Designing a minibinder for a CDC48 N-terminal subdomain protein

A surface that mixes hydrocarbon with charge poses a double problem: a binder must cover the nonpolar side chains while giving any polar group it buries a substitute for water. The target here, a CDC48 N-terminal subdomain domain-containing protein from Thermoprotei, presents such a surface, with isoleucine and valine alongside arginine and glutamate. All structures and binding effects described below are inferred by computation, and none has been measured.

Target sequence: MSESSESEKREERKIDIKALVAVIPPASQVLGRHQKKTIPERRIRIRLSEDVERDKAKINPSLAKELGIKDKLVIVVAGRKRFVFNSVLDDSVKVNEAYVNAELMRDNGIADNSIATIRRVGS

Starting binder sequence: SRAMKIAIVKAGIKKYEDPTLRLFLKQVLEELQNAKSDEDFMQIWNNFLIEFKERIRRLRAAQ

Folding the sequences together gives this model.
Amino acid sequence: MSESSESEKREERKIDIKALVAVIPPASQVLGRHQKKTIPERRIRIRLSEDVERDKAKINPSLAKELGIKDKLVIVVAGRKRFVFNSVLDDSVKVNEAYVNAELMRDNGIADNSIATIRRVGS
Amino acid sequence: SRAMKIAIVKAGIKKYEDPTLRLFLKQVLEELQNAKSDEDFMQIWNNFLIEFKERIRRLRAAQ
Repeated sequence: MSESSESEKREERKIDIKALVAVIPPASQVLGRHQKKTIPERRIRIRLSEDVERDKAKINPSLAKELGIKDKLVIVVAGRKRFVFNSVLDDSVKVNEAYVNAELMRDNGIADNSIATIRRVGS
Repeated sequence: SRAMKIAIVKAGIKKYEDPTLRLFLKQVLEELQNAKSDEDFMQIWNNFLIEFKERIRRLRAAQ
């Protein structure tokens, strides 16, 4: 029975390392010659507002410039939730935040201050 | 531990050359280092695990 406890501890440690190793392929597989057709993106915090319309996201103009956001932007919440919004530029919004409709986010199970990635519409 | 999780992200930054992946990892590192509480730290870490897996899968698929 005490061996089970030590096995669990090893398994927990292996799980942490295994999670990282499972997502890191062998060096011979990964190292990439992938051509760079990537769209710039930034990690931001989603902020909820009752006053932002459901089809809109408010962001800082500096963030929009950095990412090449003109009219529309994409917000991706980890997993598979992806949203397309019309951009609204507002200097009062912090560079690492995006304000979106509170009801929409609740409908999708997304809490205030959730982590997401923002980018322009590329393709 | 927090220190171990931070070290893992630092190792990833050294390992990967893809600029988009490196930028993601550097952003995660900064967030983990600046987390205000264990809850914030774990929110960042758990999100990182999901998103890193997805990014690696996309890199493999593009090969």

The binder has 63 residues in three helices. Helix 1 and the following loop meet target Leu20 and Ile24, helix 2 lies against target Arg43, and helix 3 reaches target Glu41, Arg43, Ala78 and Ile115, among others. Each variant introduces swaps into the parent sequence, meaning the best binder so far.

1. Y16E changes a loop tyrosine resting on target Ile24, and F52Y changes a helix 3 phenylalanine lying against target Leu20. The pair is predicted to impair binding. In a shifted pose, binder Glu16 hydrogen-bonds to the backbone of target Ala27, while Tyr52 contacts target Leu20 and Ile24. Binder positions 15 and 16 both lose their packing with target Ile24, a possible cost, although the swaps cannot be separated here.

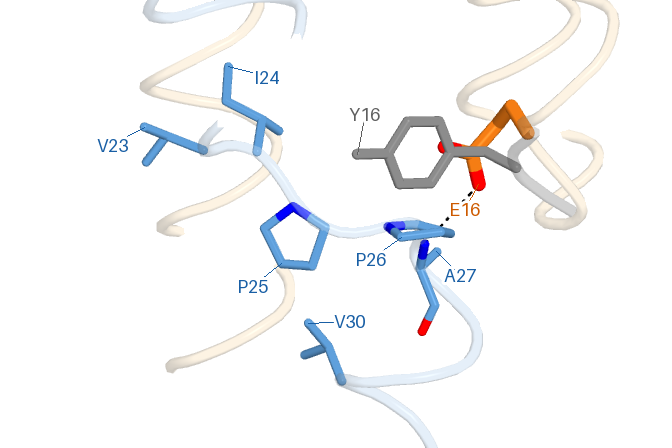
Y16E near target Ile24 and Ala27, with the old side chain gray, the new one orange and target residues blue. In every panel, a dashed line is a polar contact in that particular model; the text follows the consensus of the predictions, so the two can differ.

2. Q43L and R60T both fall in helix 3. Binder Gln43 hydrogen-bonds to target Arg45 and the backbone of target Asn113 and lies against target Ile115; Arg60 only grazes target Pro25. The predicted effect is negative. Leu43 keeps the nonpolar contact but cannot form those hydrogen bonds. Their loss probably outweighs a new salt bridge from binder Asp40 to target Arg45.

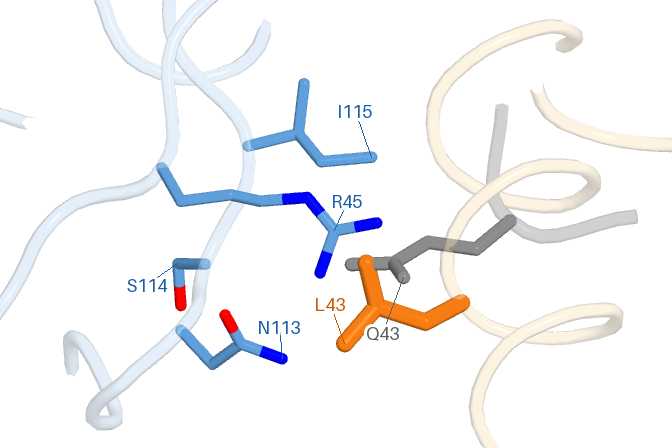
Q43L beside target Arg45, Asn113 and Ile115.

3. A11S in helix 1 and E17D in the loop replace residues with no lasting target contact. Together they are predicted to improve binding, and both enter the parent sequence. Neither new residue engages the target steadily, but the pose shifts: binder Leu49 meets target Leu20, and binder Gln27 stops packing against target Arg43. The contacts do not clearly explain the gain.

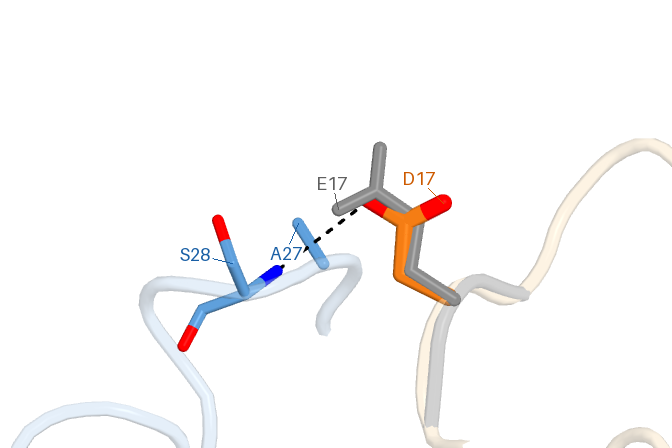
E17D near target Ala27 and Ser28, with the old binder overlaid on the new pose.

4. K14A shortens a helix 1 lysine that has no regular target partner, while F52Y adds a hydroxyl to the ring contacting target Leu20. This variant is predicted to be deleterious. Tyr52 moves onto target Val23 and Ile24, and the binder loses packing from Leu49 to target Leu20 and from Glu54 to target Ala78. The more polar ring may unsettle helix 3, though K14A could contribute.

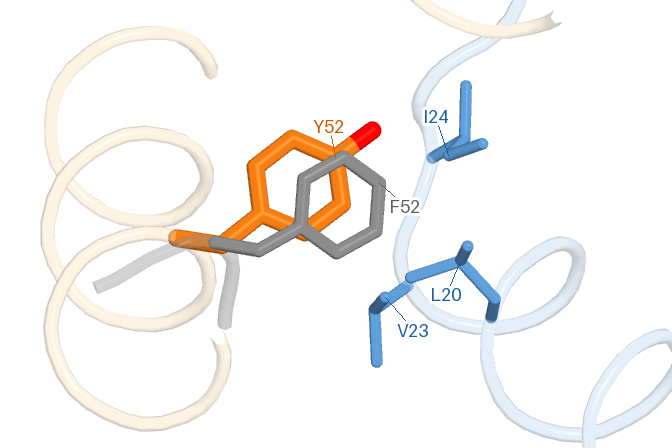
F52Y among target Leu20, Val23 and Ile24.

5. I44V trims the helix 3 isoleucine that sits on target Ile115, and F52Y again alters the neighbor of target Leu20. The swaps are predicted to impair binding. Tyr52 packs against target Leu20 and Ile24 and hydrogen-bonds to the former's backbone, but Val44 only brushes the target. The added bond may not repay the looser fit at target Ile115.

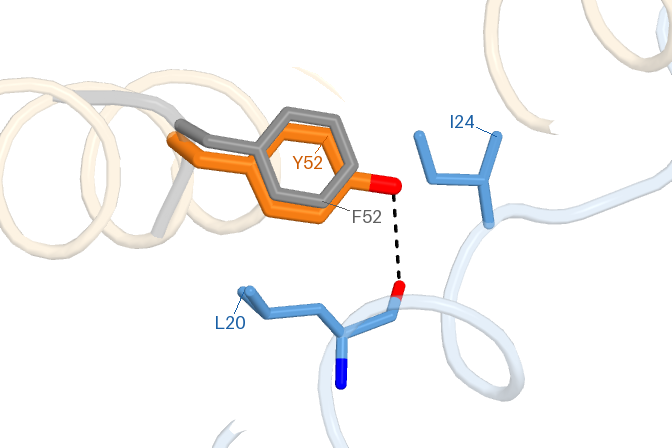
F52Y beside target Leu20 and Ile24.

6. Y16E is now made alone, removing the loop's aromatic contact with target Ile24. The predicted effect is strongly negative. Glu16 contacts target Ala27 and hydrogen-bonds to its backbone, while binder Asp17 and Asp18 reach target Ser28 and Ala27, respectively. These additions apparently cannot replace a ring covering a hydrophobic side chain, perhaps because water already serves such polar groups well.

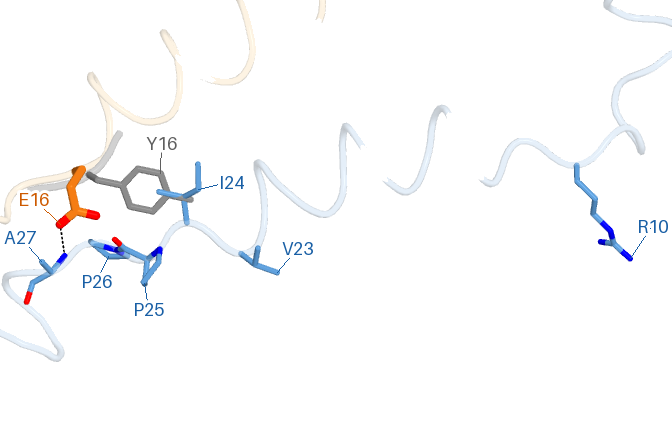
Y16E with target Ile24, Pro25, Pro26 and Ala27.

7. G12L adds a side chain at a helix 1 position without steady contact, and Y16E again takes the ring off target Ile24. The combination is predicted to be deleterious. Leu12 and Glu16 only skim target Val21 and Ser28, respectively, and the shifted binder loses contacts with target Leu20, Ala78 and Thr117. Given variant 6, Y16E is the likelier cause.

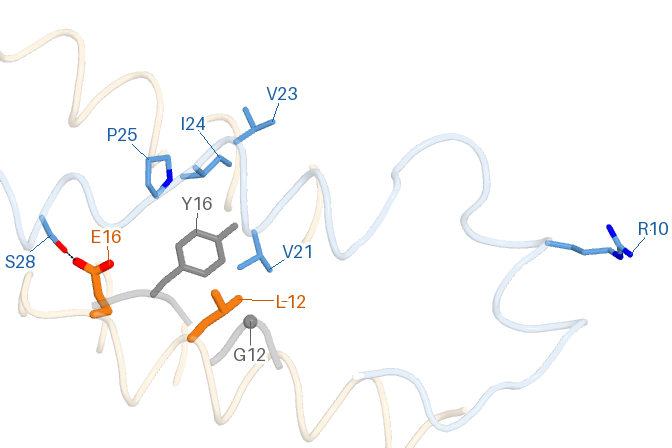
Y16E and G12L near target Val21, Ile24 and Ser28.

8. K15E reverses the charge of a helix 1 residue lightly touching target Ile24, and D17V replaces a loop residue with no stable partner. They are predicted to impair binding severely. The binder repositions, setting Glu15 against target Ile24, Pro26 and Ala27 and pulling Leu49 off target Leu20. Despite a hydrogen bond to the target backbone, a carboxylate in such nonpolar surroundings may be costly; the valine's share is unknown.

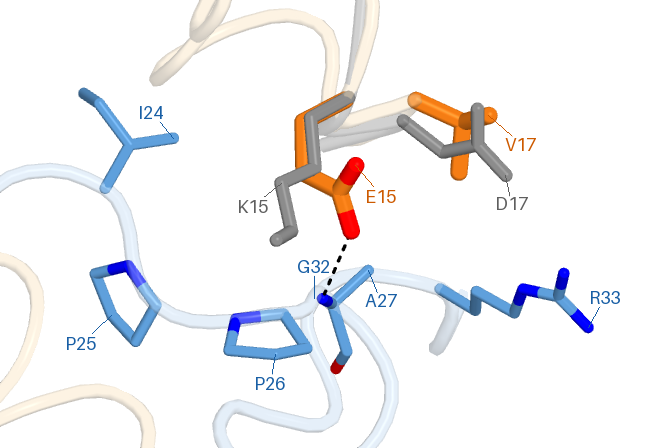
K15E and D17V near target Ile24, Pro26 and Ala27, with the old binder overlaid on the new pose.

9. Q27R replaces a helix 2 glutamine hydrogen-bonded to the backbone of target Arg43, while A61F enlarges a helix 3 residue with no persistent contact. The predicted effect is strongly negative. No reliable bound arrangement emerges, so new contacts cannot be assigned. Repulsion between binder Arg27 and target Arg42 and Arg43 is one plausible reason.

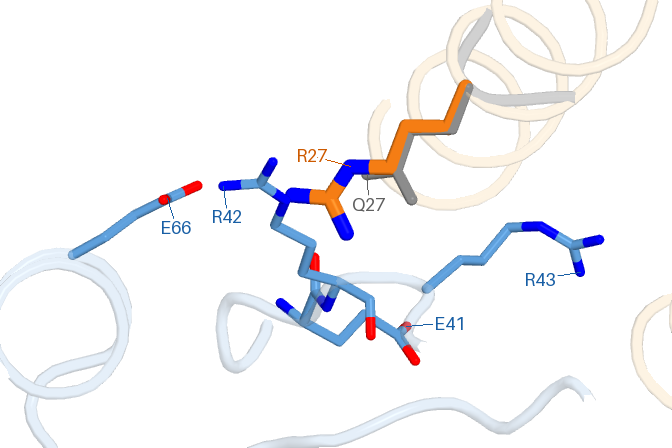
Q27R near target Arg42 and Arg43, with the variant placed on the earlier pose.

10. E51D shortens a helix 3 glutamate that forms a salt bridge with target Arg43, lies against target Ala78 and hydrogen-bonds to target Thr117. The swap is predicted to be beneficial and joins the parent sequence. Asp51 retains the bridge and the packing, binder Arg55 takes over the bond to target Thr117, and binder Gln27 again rests against target Arg43. The shorter acid may hold the same charge pair with less flexibility to give up.

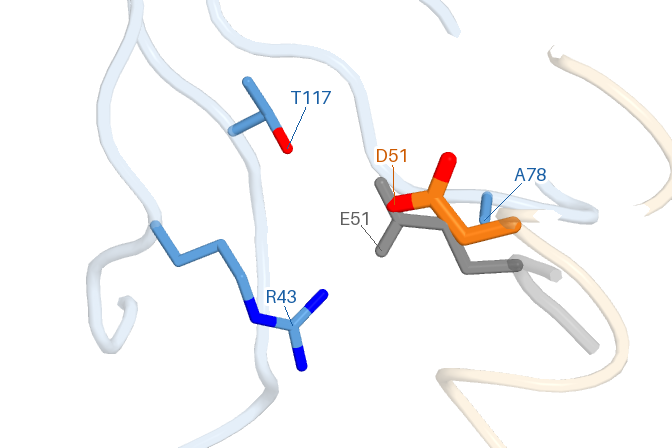
E51D with target Arg43, Ala78 and Thr117.

11. I44V and F52Y are made in the updated parent sequence, where Ile44 contacts target Ile115 and Phe52 now contacts target Val23. The pair is predicted to be strongly deleterious, and the binder's placement becomes uncertain. Disturbed nonpolar packing along helix 3 is a reasonable inference, though neither swap is isolated. Comparison with variant 5 suggests that the size of a penalty depends on the surrounding sequence.

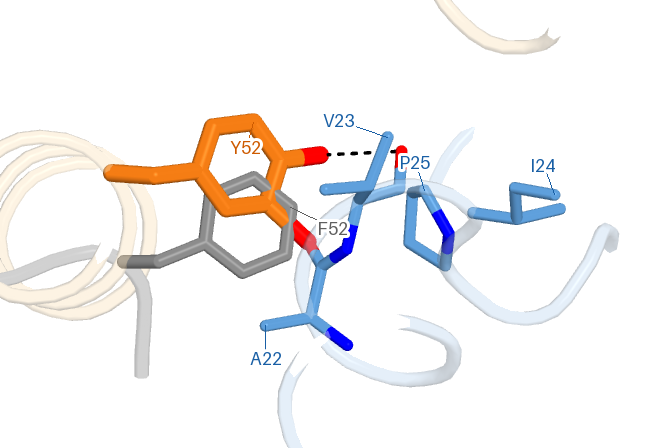
F52Y near target Val23 and Ile24.

12. E39Q neutralizes a helix 3 glutamate lacking a steady target partner, and I44V removes a methyl group from the residue against target Ile115. This variant is predicted to impair binding greatly. The modelled complex is too uncertain to interpret. Every variant containing Val44 has fared worse than its parent, which suggests, without proving, that the bulk of isoleucine matters.

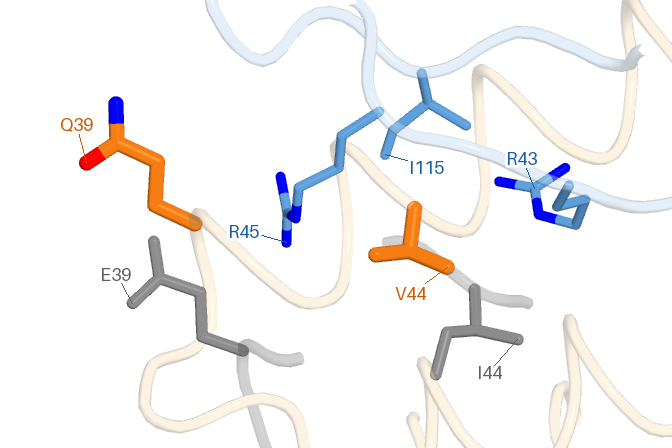
I44V and E39Q with target Arg43, Arg45 and Ile115.

13. G12L in helix 1 is combined with E39Q in helix 3; neither old residue contacts the target consistently. The predicted effect is positive, and the parent sequence takes both swaps. Leu12 settles against target Val21 while Gln39 stays unengaged, and hydrogen bonds from binder Thr20 to target Thr38 and binder Arg55 to target Thr117 disappear. New hydrophobic contact and leucine's greater helix propensity may explain the gain, but the charge change could also help.

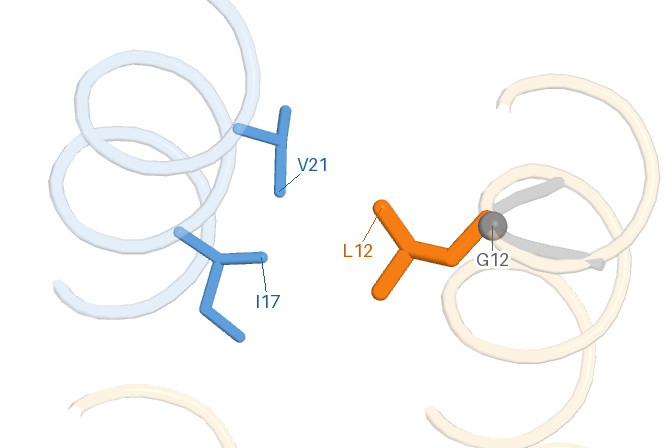
G12L near target Ile17 and Val21, with the old binder overlaid on the new pose.

14. F24D replaces the helix 2 ring lying against target Arg43. Q43F replaces the helix 3 glutamine that hydrogen-bonds to target Arg45 and Asn113 and contacts target Ile115. Together they are predicted to be highly deleterious, leaving no dependable pose. Either could be responsible, since aspartate lacks a broad packing surface and phenylalanine lacks the amide's hydrogen-bonding groups.

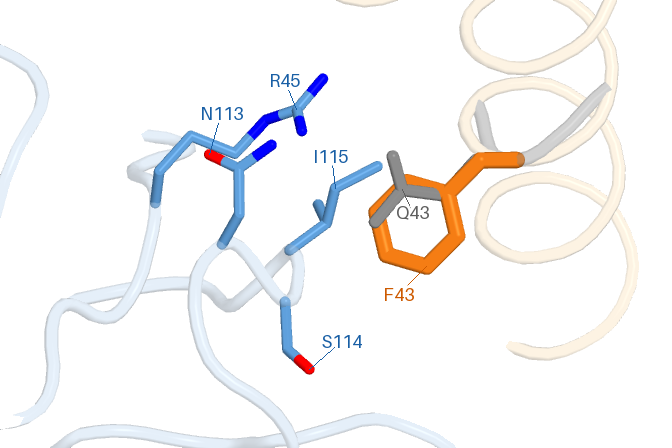
Q43F near target Arg45, Asn113 and Ile115, with the variant placed on the earlier pose.

15. D17N removes the charge from a loop residue with no regular contact, and F24W enlarges the ring against target Arg43. The predicted effect is sharply negative. The binder cannot be positioned with confidence. Tryptophan preserves aromatic character but may be too bulky here, although a contribution from Asn17 cannot be excluded.

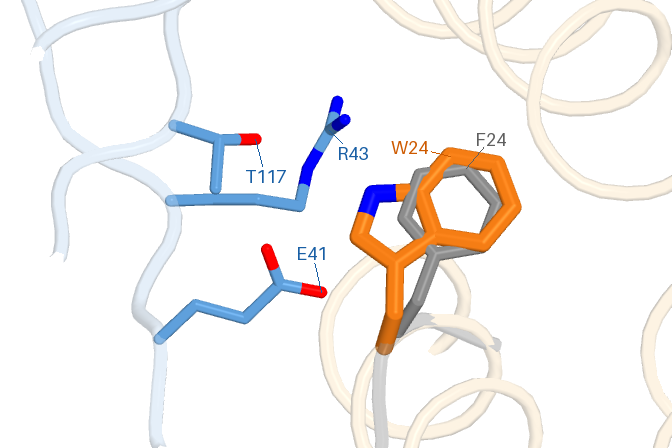
F24W near target Glu41, Arg43 and Thr117, with the variant placed on the earlier pose.

16. W45Y and R55E alter helix 3, where Trp45 grazes target Arg13 and Arg55 forms a salt bridge with target Glu41. They are predicted to impair binding severely, and no well-defined complex results. Glu55 would put like charges where opposite ones were paired, a likely cost. Shrinking Trp45 might also disturb the binder's own packing.

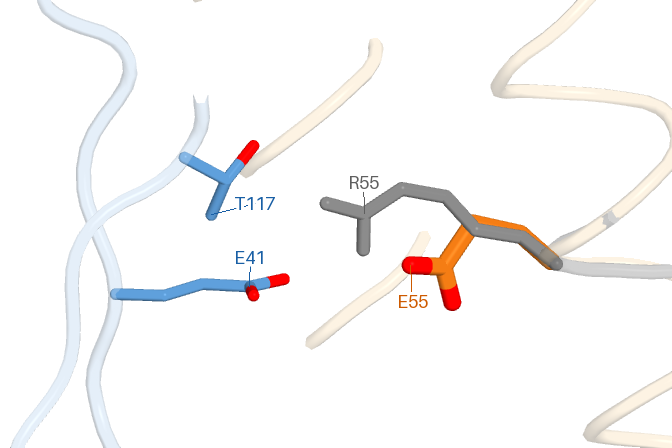
R55E near target Glu41 and Thr117, with the variant placed on the earlier pose.

17. F24E alone exchanges the ring against target Arg43 for an acid. The swap is predicted to be strongly deleterious, with no trustworthy binding geometry. Glutamate can pair with arginine, but binder Glu31 and Asp51 already provide that charge. Position 24 more likely needs to supply a flat, nonpolar surface for the arginine to lie against.

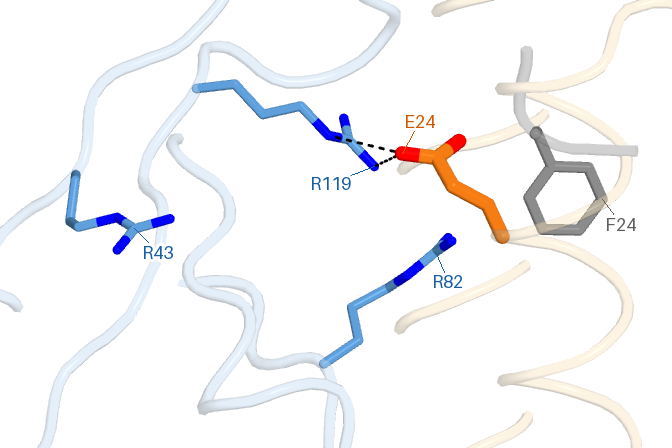
F24E with target Arg43, Arg82 and Arg119.

18. R55H changes only the helix 3 salt-bridge partner of target Glu41. The predicted effect is large and negative, and the pose is unresolved. Histidine is shorter than arginine and mostly uncharged at neutral pH, so it probably cannot maintain the bridge. The same need for reach and positive charge would account for variant 16.

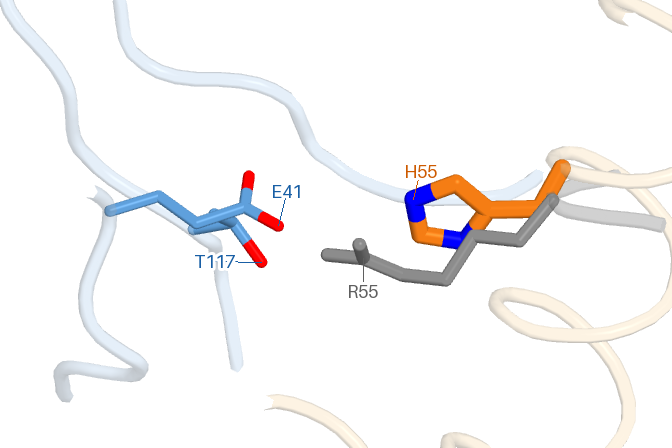
R55H near target Glu41 and Thr117, with the variant placed on the earlier pose.

19. K5E reverses the charge of a helix 1 lysine in marginal contact with target Arg13. It is predicted to impair binding greatly. Glu5 does form a salt bridge with that arginine, and the binder gains contacts with target Ile24 and Pro25, but the pose shifts and binder Gln43 loses its packing against target Ile115. The new pair may draw the binder out of a better arrangement, though the contacts hardly explain so large a penalty.

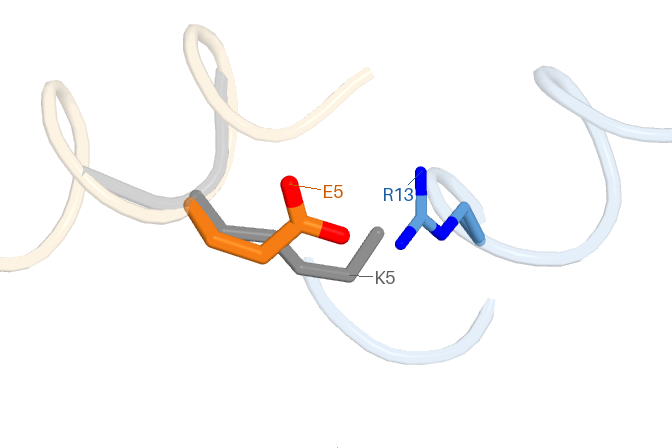
K5E beside target Arg13, with the old binder overlaid on the new pose.

The best design overall is variant 13, which carries A11S, G12L, E17D, E39Q and E51D. It is predicted to bind far better than the starting binder, and its interface is modelled with confidence.

Final binder sequence: SRAMKIAIVKSLIKKYDDPTLRLFLKQVLEELQNAKSDQDFMQIWNNFLIDFKERIRRLRAAQ

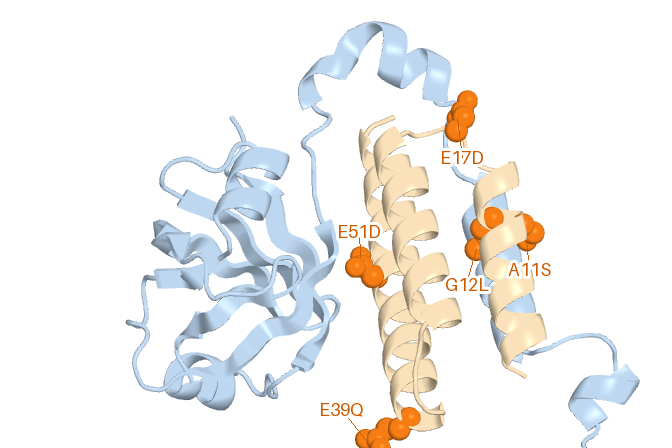
The final complex, with the target pale blue, the binder pale orange and side chains that differ from the start as orange spheres.

The predictions favor a binder that surrounds target Arg43 with both packing and charge. Binder Phe24 and Val28 supply nonpolar surface, Glu31 and Asp51 form salt bridges, and Gln27 and Asn47 add hydrogen bonds. At position 51, the shorter acid is preferred. Nearby, the predictions favor a long cation at binder position 55 for target Glu41 and, on the less direct evidence of paired swaps, glutamine at 43 for target Arg45 and Asn113 and isoleucine at 44 for target Ile115.

On the target's hydrophobic stretch of Ile17, Val21 and Ile24, the favored binder partners are Ile8, Leu12 and the aromatic Tyr16, respectively. The predictions argue against glutamate at binder positions 5, 16 and 24 and histidine at 55, and more tentatively against glutamate at 15, tryptophan at 24, arginine at 27 and tyrosine at 52. In particular, they discourage adding a hydrogen bond or salt bridge at the expense of existing nonpolar packing.